Designing an antibody against a Verrucomicrobiota recombinase domain-containing protein

The target is a recombinase domain-containing protein from a Verrucomicrobiota bacterium, possibly a single domain of it: MELEILQIMKQAAGTKFSYKEIGKLLDRDAYRENAHWARPILEKLAFERHIWKDEAFYVYPTEQQRSEHRRKEGKVKASGEK

The starting antibody Fv has heavy (HC) and light (LC) chains, each numbered sequentially: VH: DVQLQESGPSLVKPSQTLSLTCSVTGDSVSDGGWSWIRKFPGNRLEYMGYVLFNDNTYYNPSLKSRISITRDTSKNQYYLDLNSVTTEDTATYYCANFLLRYWGQGTLVTVSA VL: DIVLTQSPATLSVTPGNSVSLSCRASQSVGISLHWYQQKSHESPRLLIKYASTRLSGIPSRFRGRGRGTRFRLSINSVETEDFGMYFCQQWYDTPSTFGGGTKLEIK

The two are predicted to dock like this:
Amino acid sequence: MELEILQIMKQAAGTKFSYKEIGKLLDRDAYRENAHWARPILEKLAFERHIWKDEAFYVYPTEQQRSEHRRKEGKVKASGEK
Amino acid sequence: DVQLQESGPSLVKPSQTLSLTCSVTGDSVSDGGWSWIRKFPGNRLEYMGYVLFNDNTYYNPSLKSRISITRDTSKNQYYLDLNSVTTEDTATYYCANFLLRYWGQGTLVTVSA
Amino acid sequence: DIVLTQSPATLSVTPGNSVSLSCRASQSVGISLHWYQQKSHESPRLLIKYASTRLSGIPSRFRGRGRGTRFRLSINSVETEDFGMYFCQQWYDTPSTFGGGTKLEIK
Repeated sequence: MELEILQIMKQAAGTKFSYKEIGKLLDRDAYRENAHWARPILEKLAFERHIWKDEAFYVYPTEQQRSEHRRKEGKVKASGEK
Repeated sequence: DVQLQESGPSLVKPSQTLSLTCSVTGDSVSDGGWSWIRKFPGNRLEYMGYVLFNDNTYYNPSLKSRISITRDTSKNQYYLDLNSVTTEDTATYYCANFLLRYWGQGTLVTVSA
Repeated sequence: DIVLTQSPATLSVTPGNSVSLSCRASQSVGISLHWYQQKSHESPRLLIKYASTRLSGIPSRFRGRGRGTRFRLSINSVETEDFGMYFCQQWYDTPSTFGGGTKLEIK
């Protein structure tokens, strides 16, 4: 499930999703049983920095979005950590 | 319970625009994502593109800027427009949901003078 | 584009026997490989998602396995309703691509 969500978001890189939109997109049957099923997975992916979170939305960033973020914020962490 | 149905012309002349409609029941095109796929003679399948709930689109680079996928949430339909067609665009066209679980029956479109 | 090569192109089998269909990717697709069945005059039917996960309502005789570049679809004890075309699809990278198919036919 976690890998499926990440792959779907990578396929639609740059698109901002709510957790309900991901839940419906990925598994509508699971969504009908629990409309929140994707939320804890998306929170984990965002916490681990596999995706970005902006308020109520989650995004797999494009290289353009990553570059814009670096310019605006500067590098937050020292080079060489990962 | 989700059903998709393609409609549109079965014959299109070269250089014209191929326009197809997908009618969706059992789900809302205002949610999720919606795809077009085609199957050429000889059983080659090609993923054409999708439109999402926020009107974000993806188009296969093989179609360049000839393709447009749009939706009309008031009619619960979404559309394929393929410009400047040639005989190489002859195929069976399918609409499907984003994950390709639910498919229409397919419609054969022949491009011929 | 990631090329998926299916083999054999045609597979003849007597009902009751088991078969295995091959799909090979030109580069790793992880487990983002899916299997479809298409019978004459029908649309494709998704059988297996993410290499090995059967969709609801798909008989347990269908089993998928593999990751990376090599994938197989096994059908234990083929039934007459199983004859038709089988396609693999990757959506690891864009564009999503399909294999050329394997025709499963009665021997």

Every structure and binding outcome here is a computed prediction, with no measurement behind it.

What does HC N54F do in CDR-H2, where Asn54 only grazes target Thr15? Predicted binding is essentially unchanged, so the starting design remains the baseline. Phe54 brushes target Glu21, while HC Asn56 loses its hydrogen bond to Thr15. The ring seems to find little to pack against.

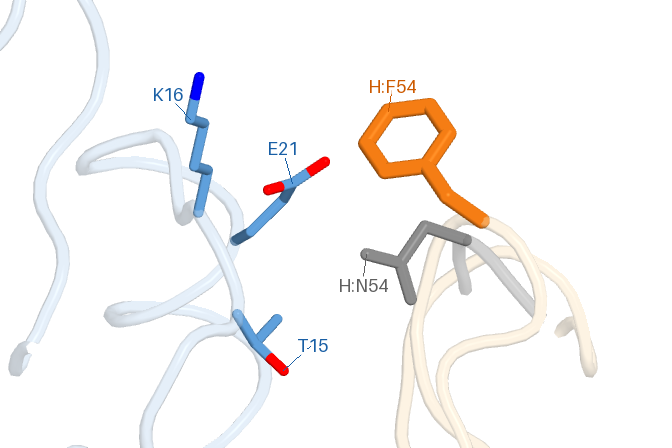
HC N54F near target Thr15, Lys16 and Glu21, with the old side chain gray, the new one orange and target residues blue. Throughout, dashed lines are the polar contacts of just the one model drawn; the text counts only contacts that most of the models share.

How does HC L52N fare, given that Leu52 in CDR-H2 packs against target Thr15? It brings a large predicted loss and is dropped. No reliable pose emerges, but a polar amide is probably a poor substitute for leucine's nonpolar contact.

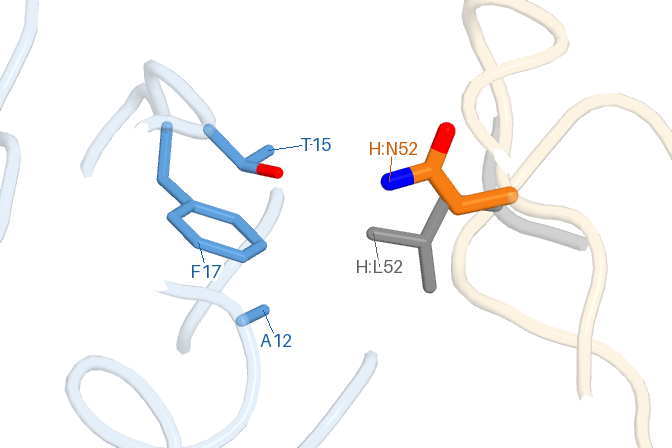
HC L52N laid onto the baseline pose, with target Ala12, Thr15 and Phe17.

What about LC S32K, replacing a CDR-L1 serine that hydrogen-bonds to target Gln7? This variant is expected to be a much weaker binder and is discarded. It cannot be placed with confidence; a long, charged lysine may not fit where serine sat against the helix.

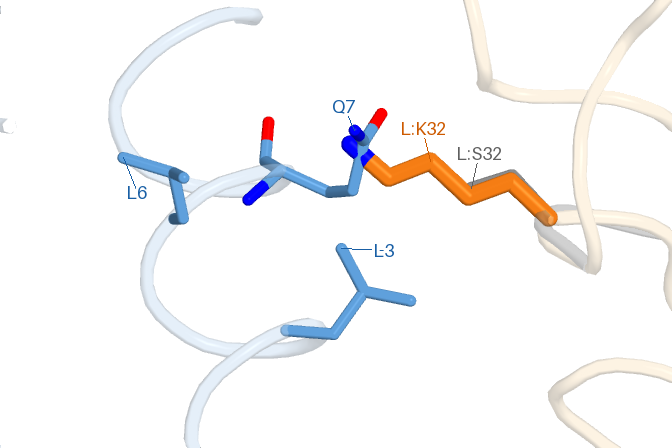
LC S32K overlaid on the baseline pose, with target Leu3, Leu6 and Gln7.

What happens with LC T94R in CDR-L3, where Thr94 scarcely reaches target Gln11? The replacement is predicted to improve binding and enters the baseline. Arg94 packs against Gln11 and hydrogen-bonds to its backbone. Arginine's length probably lets it reach a partner that threonine could not.

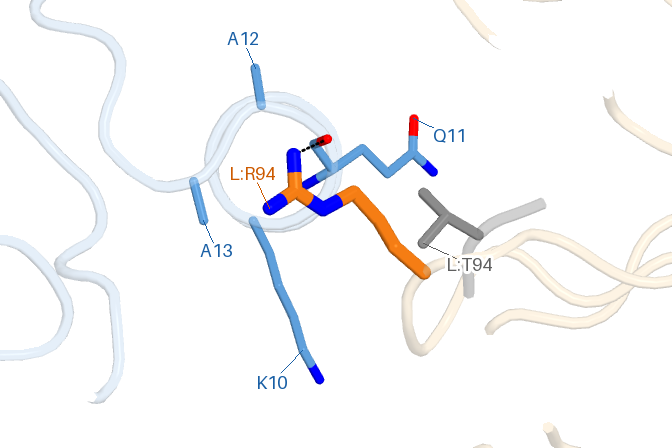
LC T94R with target Lys10, Gln11, Ala12 and Ala13.

How does LC W91N turn out, when Trp91 in CDR-L3 packs on target Gln11 and hydrogen-bonds through its own backbone to Gln7 and Gln11? This step is a predicted gain and joins T94R in the baseline. Asn91 only skims target Gln7, Ile8 and Gln11, but HC Phe53 now packs on Thr15 and HC Phe98 on Gln11. Removing the bulky ring may let the heavy chain settle closer.

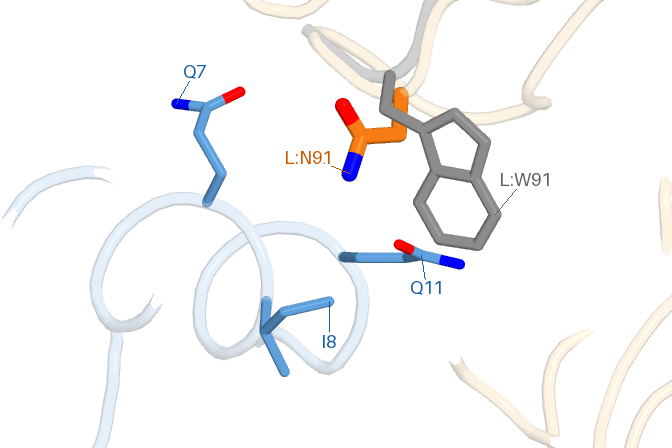
LC W91N with target Gln7, Ile8 and Gln11.

What follows from HC G33M in CDR-H1, where Gly33 lightly touches target Leu25? It is predicted to impair binding severely and is rejected. Met33 packs on Leu25, and some contacts form elsewhere. However, HC Phe98 loses Leu25, and HC Phe53 and Asn56 lose target Thr15. The added bulk appears to displace better-placed neighbors.

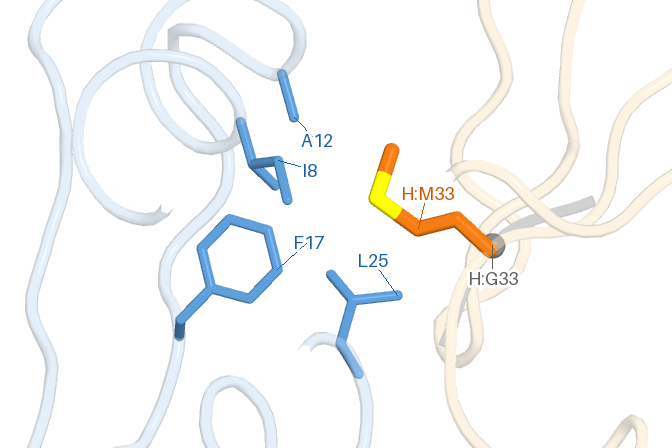
HC G33M with target Ile8, Ala12, Phe17 and Leu25.

What does HC N56Y do to CDR-H2, where Asn56 hydrogen-bonds to target Thr15? The result is a large predicted loss, and the baseline stands. Tyr56 packs on target Ala12 and bonds to the Gln11 backbone, but the pose shifts. Despite new light-chain contacts, HC Tyr50 loses its bond to that backbone, and HC Leu52 and Phe53 leave Thr15. The ring probably cannot fit without unseating the loop.

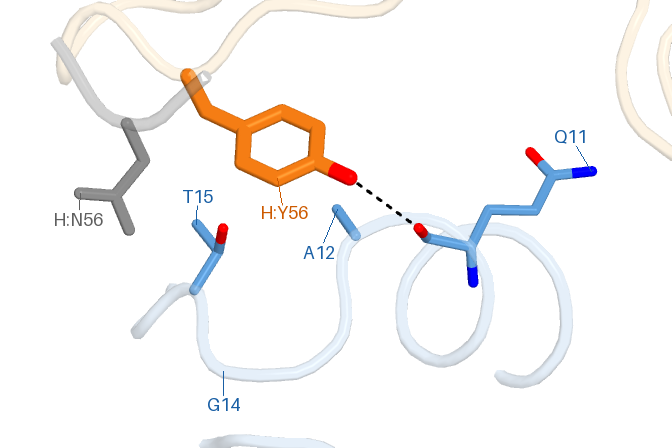
HC N56Y with target Gln11, Ala12, Gly14 and Thr15.

Does HC S28E matter, given that Ser28 in CDR-H1 has no lasting target contact? Predicted binding holds level, and the replacement is not kept. Glu28 makes no stable contact either, so its charge apparently goes unused.

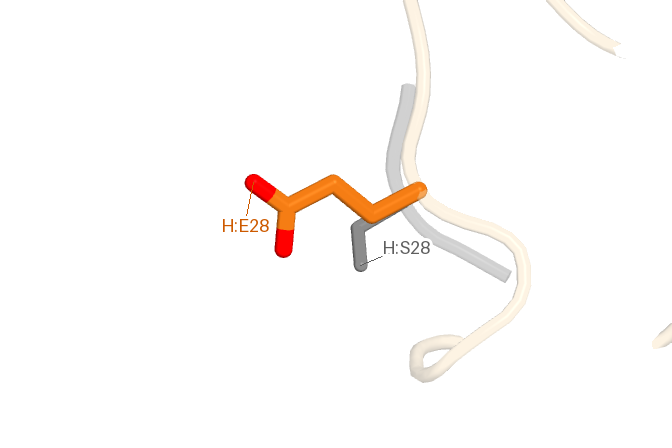
HC S28E, with no target residue near enough to draw.

What if HC N56L puts leucine in place of the asparagine bonded to target Thr15? A much weaker binder is expected, so Asn56 stays. Leu56 hardly touches Thr15, and the pose shifts. CDR-H1 gains contacts with target Lys24 and Arg28, but HC Tyr50, Leu52 and Phe53 lose the same ones as with tyrosine. Both results suggest that this site suits a small polar side chain. The hydrogen bond alone may not explain this, since N54F lost it without a predicted penalty.

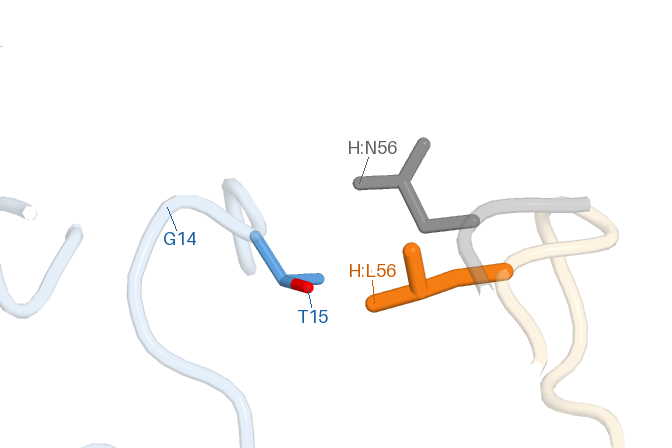
HC N56L with target Gly14 and Thr15.

How does HC D27Q compare, where Asp27 in CDR-H1 forms a salt bridge with target Arg28? Predicted binding is about the same, and the baseline is retained. Gln27 packs against Arg28 instead, suggesting that the charge pair is dispensable.

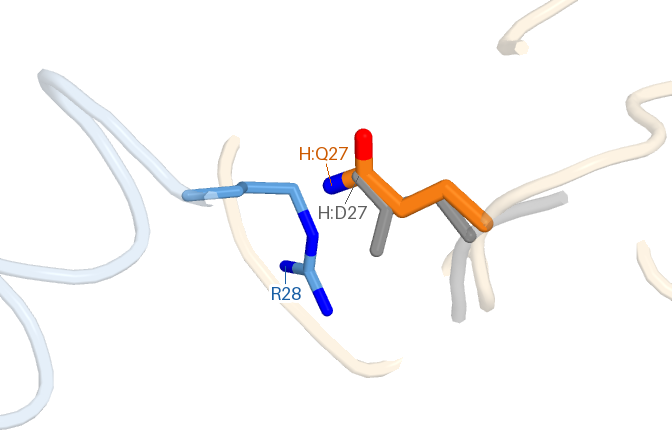
HC D27Q with target Arg28.

What comes of LC K49R, at a framework lysine that packs on target Glu4 and forms a salt bridge with it? This is a predicted loss and is set aside. Arg49 keeps the bridge but not the packing, so its broad, flat tip may fit less well despite the shared charge.

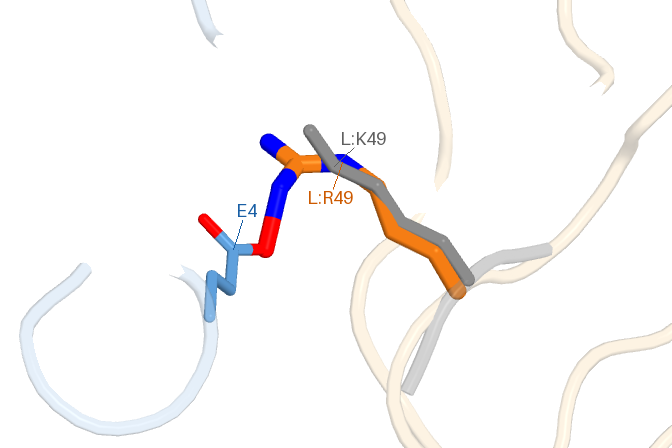
LC K49R with target Glu4.

And HC D27E, which lengthens the acid paired with target Arg28? No appreciable change is predicted, so Asp27 remains. Glu27 keeps the salt bridge and adds packing on Arg28. With glutamine also tolerated, neither length nor charge seems decisive here.

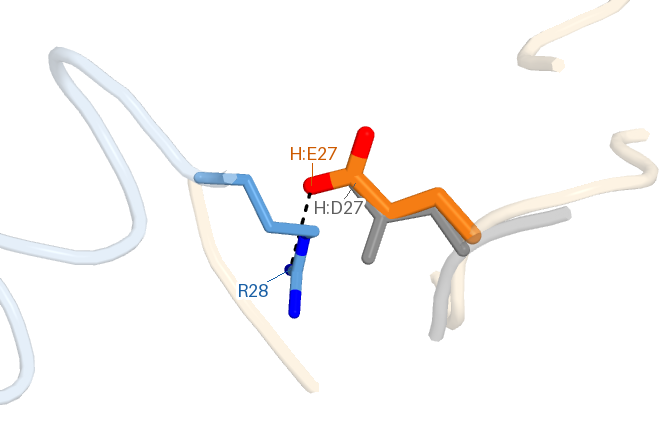
HC D27E with target Arg28.

What is the effect of LC S32A, when Ser32 both packs on and hydrogen-bonds to target Gln7? The variant is expected to bind about as well, and the baseline does not change. Ala32 keeps the packing without the bond, and HC Asp31 gains packing on target Lys24. Taken with the lysine result, this suggests that small size matters more than the hydroxyl.

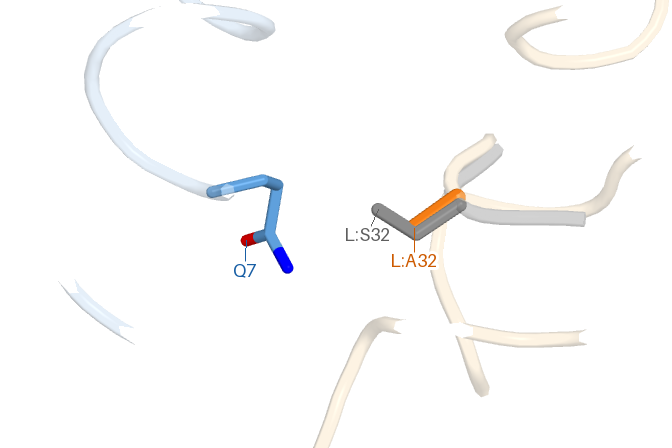
LC S32A with target Gln7.

Where does HC G32A lead, with Gly32 in CDR-H1 just brushing target Leu25? It is predicted to impair binding and is not adopted. Ala32 is similarly marginal; HC Asp31 gains packing on target Lys24, while HC Phe53 loses Thr15. The loop may need glycine's flexibility, though the contacts do not settle this.

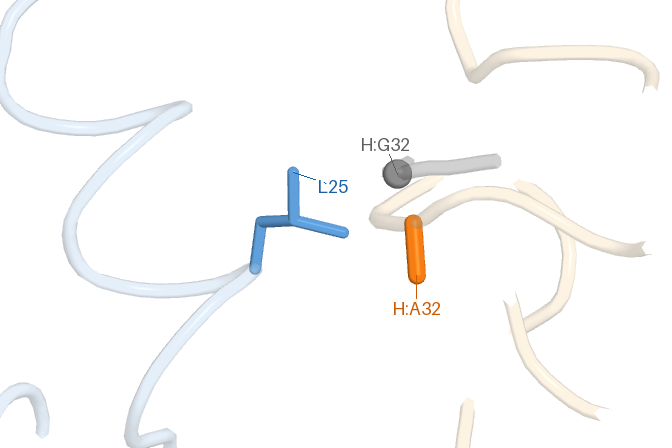
HC G32A with target Leu25.

What does LC Y50F do in CDR-L2, where Tyr50 lies against target Glu4 and Gln7? The design is expected to be a weaker binder, so tyrosine stays. Phe50 keeps both contacts and adds target Ile8, and LC Tyr92 gains Gln7, but LC Lys49 loses its salt bridge to Glu4. The hydroxyl may help hold that polar arrangement in place.

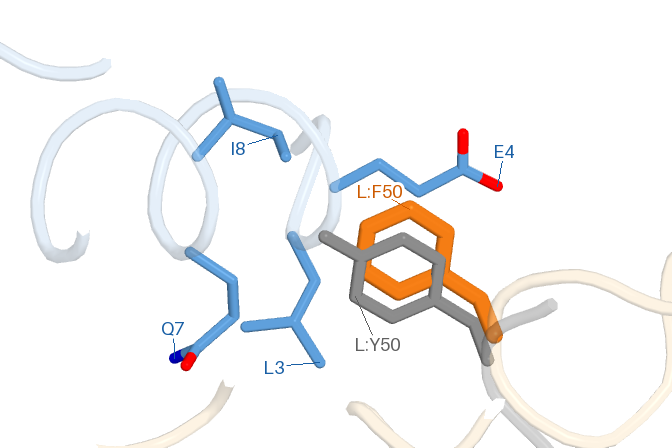
LC Y50F with target Leu3, Glu4, Gln7 and Ile8.

How does HC D31N perform, given the salt bridge from Asp31 in CDR-H1 to target Lys24? The prediction is effectively a tie, leaving the baseline as it is. Asn31 packs on Lys24 and hydrogen-bonds to it, which plausibly makes up for the lost charge.

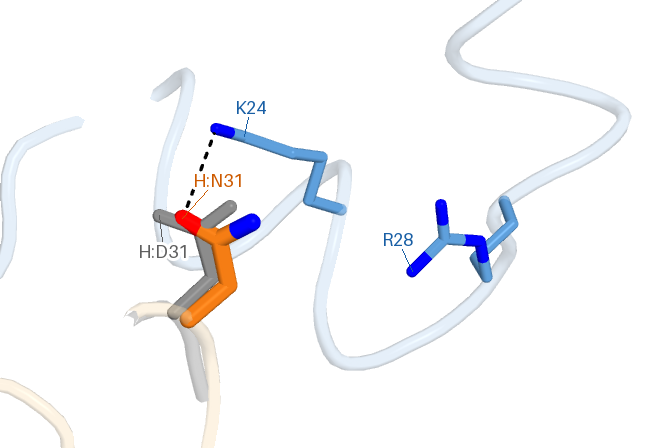
HC D31N with target Lys24 and Arg28.

The best design carries LC W91N and T94R, a large predicted gain over the start with a confidently modelled interface: VH: DVQLQESGPSLVKPSQTLSLTCSVTGDSVSDGGWSWIRKFPGNRLEYMGYVLFNDNTYYNPSLKSRISITRDTSKNQYYLDLNSVTTEDTATYYCANFLLRYWGQGTLVTVSA VL: DIVLTQSPATLSVTPGNSVSLSCRASQSVGISLHWYQQKSHESPRLLIKYASTRLSGIPSRFRGRGRGTRFRLSINSVETEDFGMYFCQQNYDRPSTFGGGTKLEIK

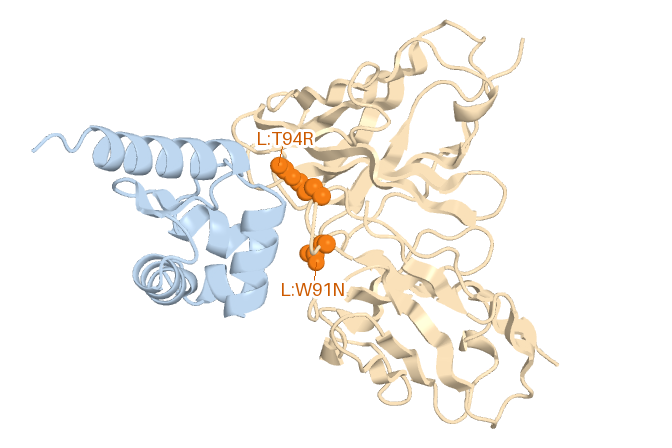
The final complex, with the target pale blue, the binder pale orange and the side chains that differ from the start as orange spheres.

What does this target want from a binder? Along its first helix, the predictions favor lysine at LC 49 and tyrosine at LC 50 against Glu4, a small residue at LC 32 against Gln7, and the reach of arginine at LC 94 toward Gln11, with asparagine preferred over tryptophan at LC 91. At the target's Thr15 loop, they favor nonpolar leucine at HC 52 and small, polar asparagine at HC 56.

Other modelled contacts were never varied. HC Phe98 and Leu99 cover the target's hydrophobic Ile8, Leu25 and Leu26, and HC Phe53 lies on Thr15, Phe17 and Glu21. HC Tyr50 bonds to the Gln11 backbone, LC Ile31 packs on Leu3, and LC Tyr92 and Asp93 hold Lys10.

HC 27 and 31, facing target Arg28 and Lys24, accept either an acid or an amide. The predictions argue against enlarging the glycines at HC 32 and 33, putting lysine at LC 32, or placing large hydrophobic groups at HC 56, since a new local contact can cost established ones nearby.